Reshaping a minibinder for a halobacterial polyketide cyclase family protein

We start with an 88-residue minibinder that lays two helices and its C-terminal loop against the target, a protein of the polyketide cyclase / dehydrase and lipid transport family from Halobacteria.

Target: MHNVSVEKVISVPAKHVWTALDEFGHVSEYNPHVATSKIIDGPETGVGATRECVFEDGDRIEEEIIEYSPESNYTVEFIDVGSMPLKRNRVQISVEERGDATAVTMAATFKPKYGFFGTVMAKLMMESRFRKTFEEVLDGLEAYVIADREGNTERV

Starting binder: RSRLTEAEFEEARRYRRRVHRRLERLGEEVLARYSDPAELEAATAEALIAFDEEVKREVREAAARNPEKRVLRVLARSDVLFGPALRN

Predicted complex (target, then binder):
Amino acid sequence: MHNVSVEKVISVPAKHVWTALDEFGHVSEYNPHVATSKIIDGPETGVGATRECVFEDGDRIEEEIIEYSPESNYTVEFIDVGSMPLKRNRVQISVEERGDATAVTMAATFKPKYGFFGTVMAKLMMESRFRKTFEEVLDGLEAYVIADREGNTERV
Amino acid sequence: RSRLTEAEFEEARRYRRRVHRRLERLGEEVLARYSDPAELEAATAEALIAFDEEVKREVREAAARNPEKRVLRVLARSDVLFGPALRN
Repeated sequence: MHNVSVEKVISVPAKHVWTALDEFGHVSEYNPHVATSKIIDGPETGVGATRECVFEDGDRIEEEIIEYSPESNYTVEFIDVGSMPLKRNRVQISVEERGDATAVTMAATFKPKYGFFGTVMAKLMMESRFRKTFEEVLDGLEAYVIADREGNTERV
Repeated sequence: RSRLTEAEFEEARRYRRRVHRRLERLGEEVLARYSDPAELEAATAEALIAFDEEVKREVREAAARNPEKRVLRVLARSDVLFGPALRN
């Protein structure tokens, strides 16, 4: 079992950041790798909410919220990992208030395929790629929530 | 919006499946060849680095030879080996 965690402080209040994350089917609005996304089963948010993401490279996944704490965090698990070199992948995204700003953390817990070969693969290549990707997602989230806050106040 | 067509999506998915089958075979070959843990770890690291570079080169060369095929340009700038699991 392998773990990766990335944190970013976003200069937007926690409630506003959470609102963006809680729109589970709208991840394509801020994740630069997701071309389209939508809810395909279960509720719009909370445990059981299931989304489809189609990525800019043409690949597709389905994933479900398996743990949910309102205004705090949720954990997403891949329903279909068959085309990936993974046996299991869970990502927790959480927010913590930092005055008028928000610390957002993305933490992956994953298990690679291919036994010992996969263990080396995970340490050598996958952990750094998870970290880079999470940094890119959090940068996109920051840009999105800043723009969304400005749009709400300006009515444009 | 320049999203891949369904046919292009399926072409990219077929290629990714072929790459993963090659990766699986590579893992089997390395595990069959080495029994010492230190040798196995070193051989695995070397094989993975070489394979990743081979896949990247293969896609970039194919895209260069076929500039009209946008699916190849998309694959050339993507992480073919690990895919969307690392993007979400």

The binder's first two helices meet a hydrophobic stretch of the target, from Tyr114 to Met125. Its C-terminal loop reaches among the target's Phe55, Met84 and Phe130, and salt bridges form with the target's Asp57, Asp59 and Arg129. Every structure and binding effect here is a model prediction, not an experimental finding.

Our first step, E24I in the binder's first helix, makes predicted binding weaker. Glutamate and isoleucine both lie against the target's Tyr114, so the contacts don't explain the loss. We keep the starting design.

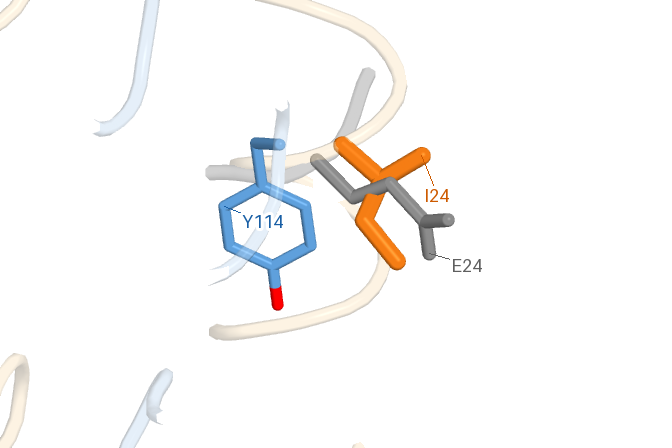
E24I beside the target's Tyr114, with the old side chain gray, the new one orange and target residues blue. Throughout, dashed lines are the polar contacts of just the one model drawn; a bond that most other predictions lack is treated as absent in the text.

Introduced together, E24L and V74A are a predicted setback. Leucine also stays against the target's Tyr114, while in the binder's third helix, alanine only grazes the target's Asp57, where valine made steady contact. Either could be responsible, but neither hydrophobic substitute for Glu24 has shown a benefit.

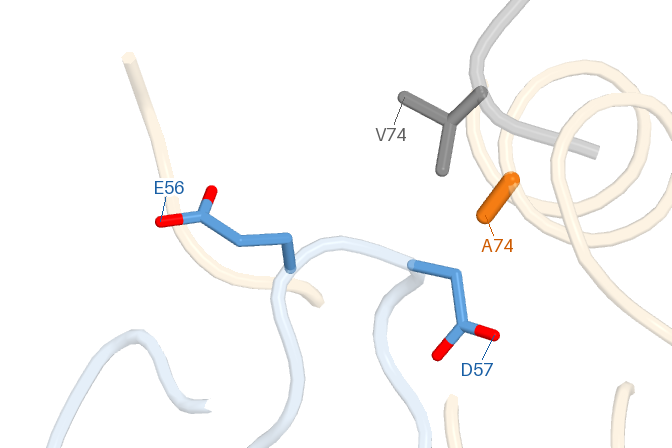
V74A with the target's Glu56 and Asp57.

For modelled binding, L26A in the first helix is about neutral. Leucine touches the target's Phe117 and alanine has no steady partner. A salt bridge appears between the binder's Glu6 and the target's Arg60, which may offset the loss. We leave this replacement behind.

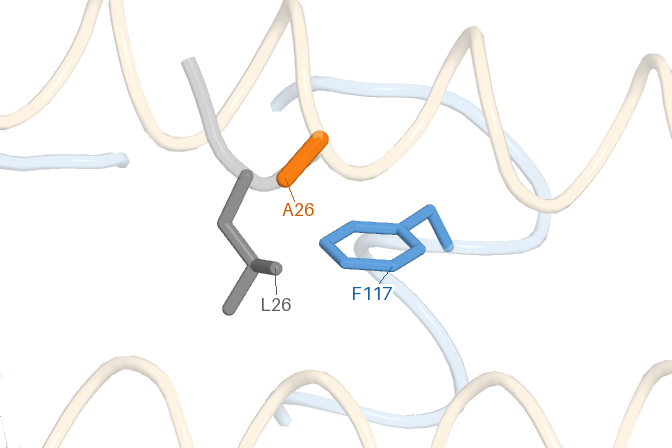
L26A with the target's Phe117.

For T44S with L48G, both in the second helix, computed binding is far weaker. The binder's Thr44 rests on the target's Phe117 and Val120, and its Leu48 spans those plus Met121, Leu124 and Met125. The variant has no reliable placement on the target. Glycine removes a whole hydrophobic side chain and tends to destabilize helices, making it the likelier cause, though this step cannot separate the two.

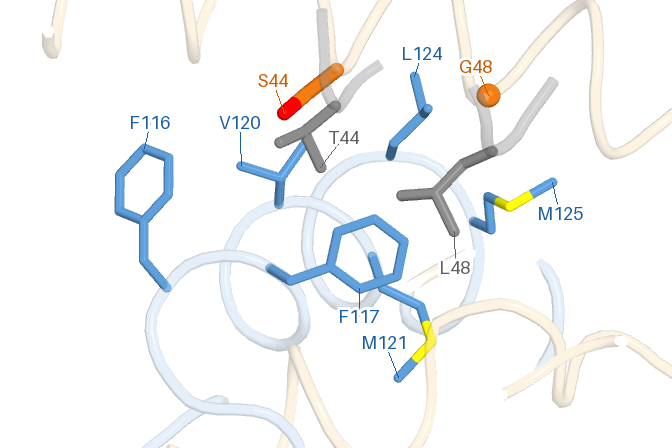
L48G and T44S laid onto the earlier pose, with the target's Phe116, Phe117, Val120, Met121, Leu124 and Met125.

The predicted outcome of D52E, L86F and R87N together is an improvement. In the second helix, Glu52 keeps aspartate's contact with the target's Met125 and its salt bridge to Arg129. In the binder's terminal loop, Phe86 retains the target's Arg129 and Phe130 and adds Met126, losing a backbone hydrogen bond to Thr133. Asn87 gives up arginine's bonds to the target's Asn31 and Asp57 and only brushes His33 and Phe55. An aromatic ring plausibly suits these greasy surroundings, but we cannot credit any one replacement. All three carry forward as the best design so far.

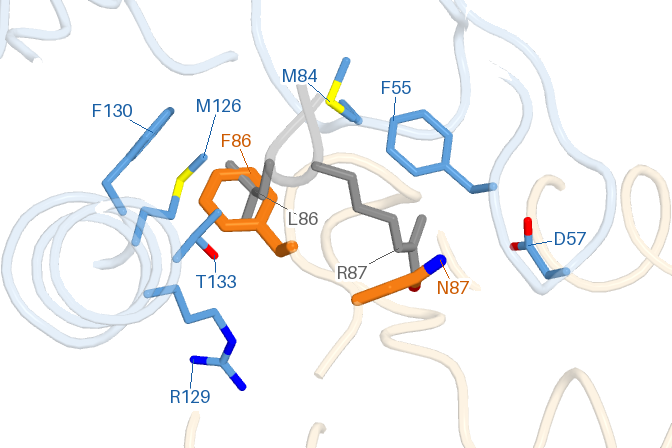
R87N and L86F, with the old binder laid onto the new pose, among the target's Phe55, Asp57, Met84, Met126, Arg129, Phe130 and Thr133.

With L4K, V74Y and D79E, the modelled association seems to hold. Near the binder's N-terminus, Lys4 loses leucine's faint touch on the target's Asp57. Tyr74 keeps Asp57, reaches Glu56 and hydrogen bonds to His33. In the terminal loop, Glu79 preserves the salt bridge to the target's Arg129 and adds one to Lys132. These extra polar contacts bring no clear net gain, perhaps because water competes for them, and we keep none of the replacements.

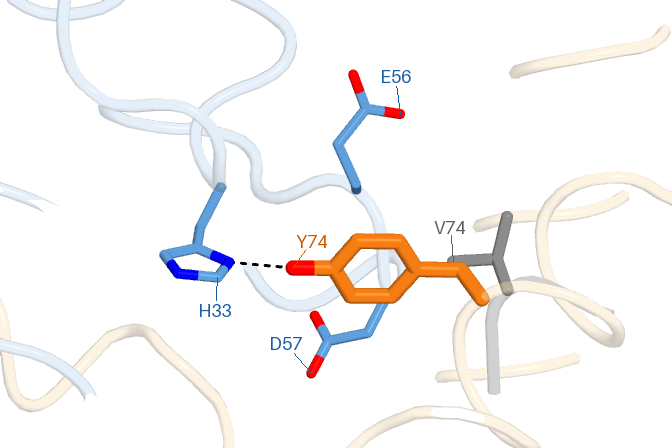
V74Y, with the old binder laid onto the new pose, near the target's His33, Glu56 and Asp57.

L48I makes predicted binding weaker. Isoleucine still meets the target's Phe117, Met121 and Met125, but loses Val120 and Leu124. It is as hydrophobic as leucine and differs in where it branches, so shape appears to matter on this target helix. Leucine stays.

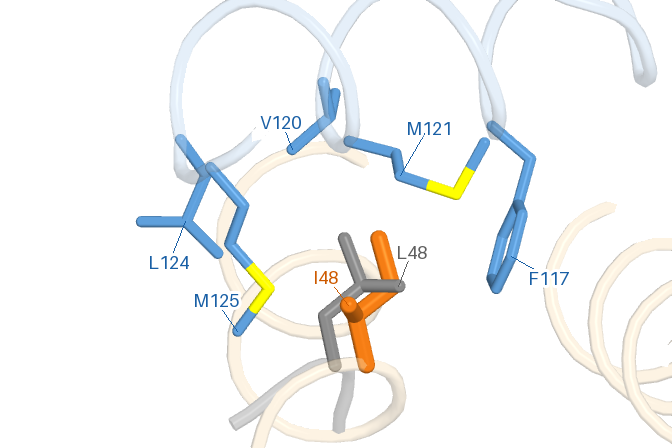
L48I against the target's Phe117, Val120, Met121, Leu124 and Met125.

Introduced into the first helix, L23E is a large predicted setback. Leucine nestles against the target's Tyr114 and Phe117, whereas the glutamate variant finds no dependable pose. A charge probably pays heavily for shedding water beside those rings.

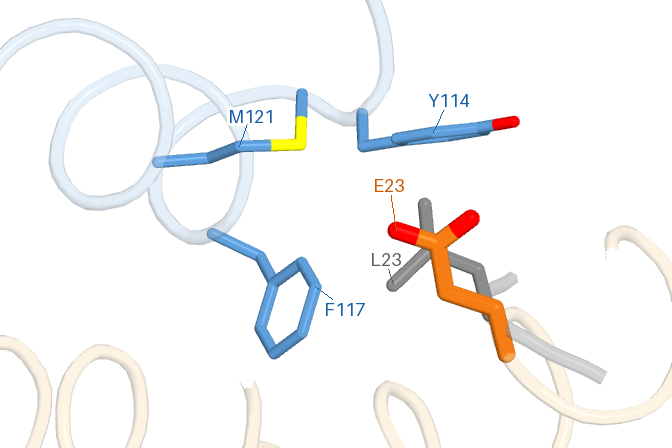
L23E laid onto the earlier pose, with the target's Tyr114, Phe117 and Met121.

For modelled binding, the combination of R13Q, L23K and D79L is strongly detrimental, again leaving the pose uncertain. The binder's Arg13, in the first helix, has no steady partner to lose, but Asp79 has its salt bridge to the target's Arg129, and Leu23 its aromatic neighbors. We cannot apportion the loss, though it fits the idea that position 23 tolerates neither charge. Both Leu23 variants are set aside.

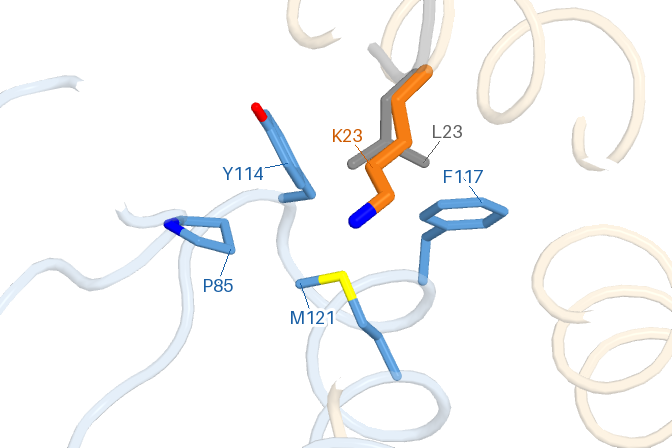
L23K laid onto the earlier pose, with the target's Pro85, Tyr114, Phe117 and Met121.

For L31E, further along the same helix, computed binding is essentially unaltered. Leucine's contact with the target's Phe116 gives way to a hydrogen bond from Phe117's backbone to the glutamate. Here a charged group finds a polar partner, which may make the trade even. We retain leucine.

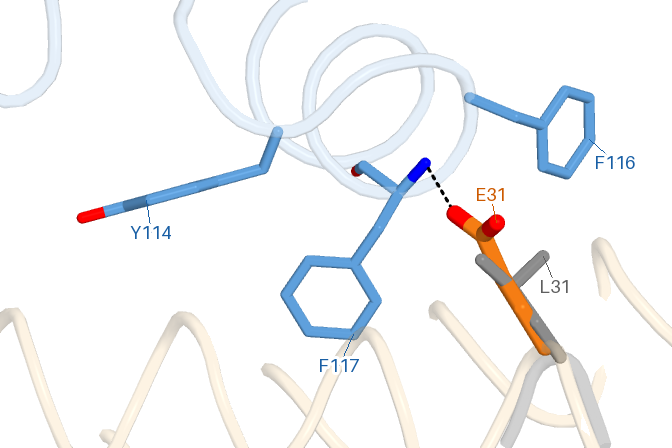
L31E near the target's Tyr114, Phe116 and Phe117.

The predicted outcome of N87Y, in the terminal loop, is an improvement. Asparagine only skims the target's His33 and Phe55, while tyrosine settles against Arg129, Phe130 and Thr133 on a target helix. The binder's neighboring Phe86 gives up Phe130 as this happens. A broad ring seems to fill space that asparagine leaves unused, and Tyr87 joins the best design so far.

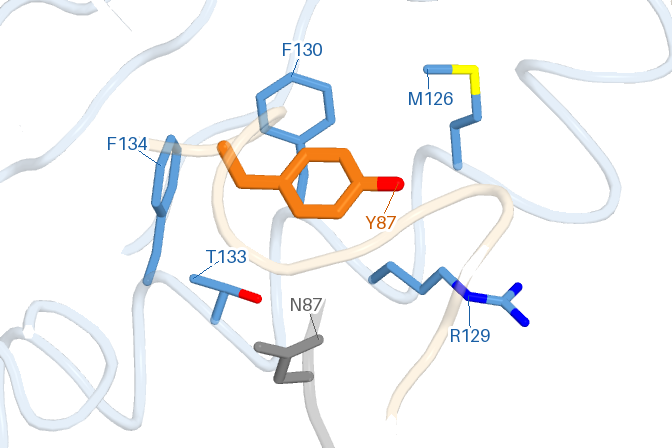
N87Y, with the old binder laid onto the new pose, against the target's Met126, Arg129, Phe130, Thr133 and Phe134.

With Y87F, the modelled association seems to hold. Phenylalanine keeps the target's Phe130 and Thr133 and exchanges Arg129 for Phe134. This suggests that the ring does the work and the hydroxyl is dispensable. We continue with tyrosine.

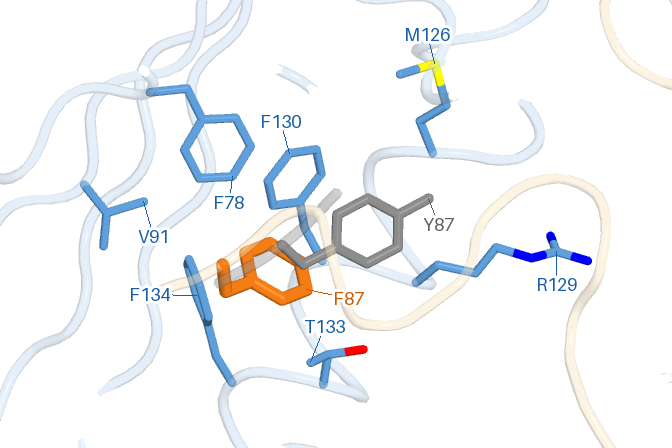
Y87F among the target's Phe78, Val91, Met126, Arg129, Phe130, Thr133 and Phe134.

P84Y, in the same loop, makes predicted binding about the same. Tyrosine keeps proline's contacts with the target's His33 and Phe55 and adds Asp57, including a backbone hydrogen bond. Meanwhile the binder's Arg16 loses its own hydrogen bond to Asp57's backbone, so gains and losses may cancel. Proline remains.

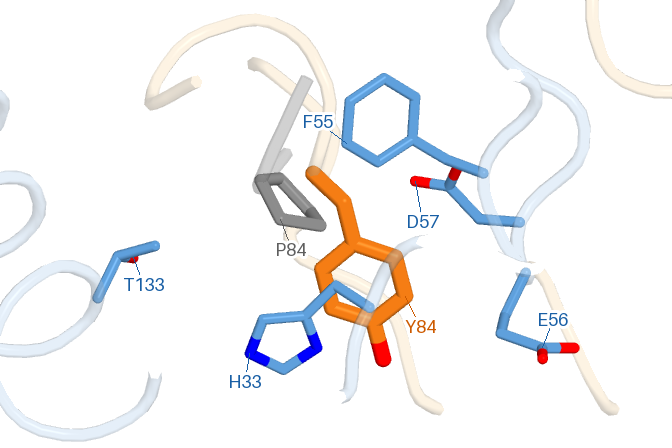
P84Y with the target's His33, Phe55, Glu56, Asp57 and Thr133.

Introduced together, R3N and T44S are a predicted improvement. Near the N-terminus, Asn3 loses arginine's marginal contact with the target's Thr36, and the binder's adjacent Ser2 gains hydrogen bonds to the target's Glu56. Ser44 touches the target's Phe117 and Val120 just as threonine does. The repositioned terminus may explain the gain, but neither replacement is tested alone. Both carry forward, and serine's acceptance here points further toward L48G as the cause of the earlier collapse.

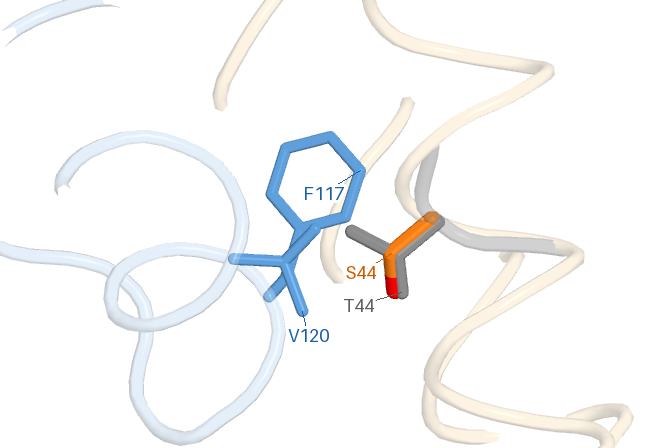
T44S against the target's Phe117 and Val120.

For modelled binding, L48F is strongly detrimental. Like isoleucine, phenylalanine keeps the target's Phe117, Met121 and Met125 but loses Val120 and Leu124. The binder's Glu52 also slips off Met125. The bulky ring may disturb how the helices fit together, although the contacts alone don't explain why this loss is so much larger. We keep leucine.

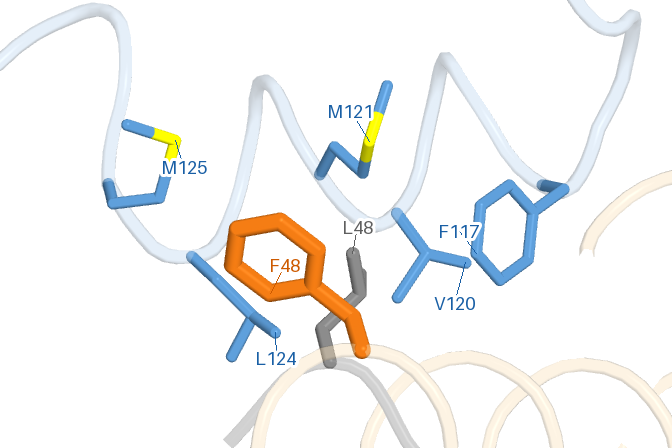
L48F against the target's Phe117, Val120, Met121, Leu124 and Met125.

The best design overall therefore carries R3N, T44S, D52E, L86F and R87Y. It is predicted to bind far better than the starting design, with a confidently modelled interface.

Final binder: RSNLTEAEFEEARRYRRRVHRRLERLGEEVLARYSDPAELEAASAEALIAFEEEVKREVREAAARNPEKRVLRVLARSDVLFGPAFYN

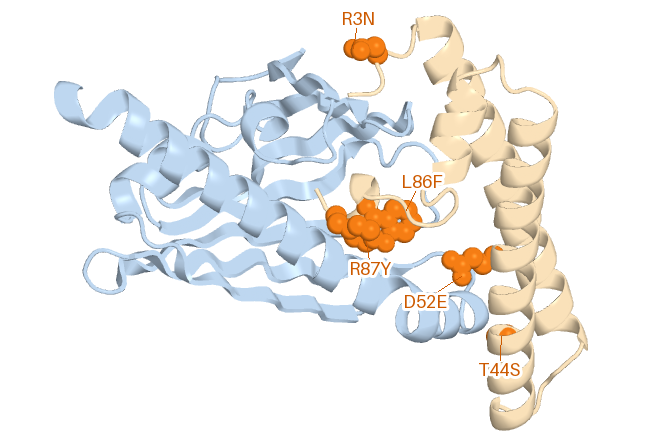
The final complex, with the target pale blue, the binder pale orange and side chains that differ from the start as orange spheres.

So what does this target want? The predictions favor a closely fitted hydrophobic center: the binder's Leu48 across the target helix from Phe117 to Met125, and its Leu23 against Tyr114 and Phe117. In the terminal loop they favor an aromatic ring at binder position 87, tyrosine or phenylalanine, against the target's Phe130 and Thr133. The best design also has Phe86 by the target's Met126, a small Ser44, and acidic side chains at 52 and 79 paired with the target's Arg129, though their individual contributions are untested.

Binder positions 26, 31 and 84 accept the substitutes tried without a predicted gain. The predictions argue against charge at 23, against trading Glu24 for a branched hydrophobic residue, and against changing the size or shape of Leu48.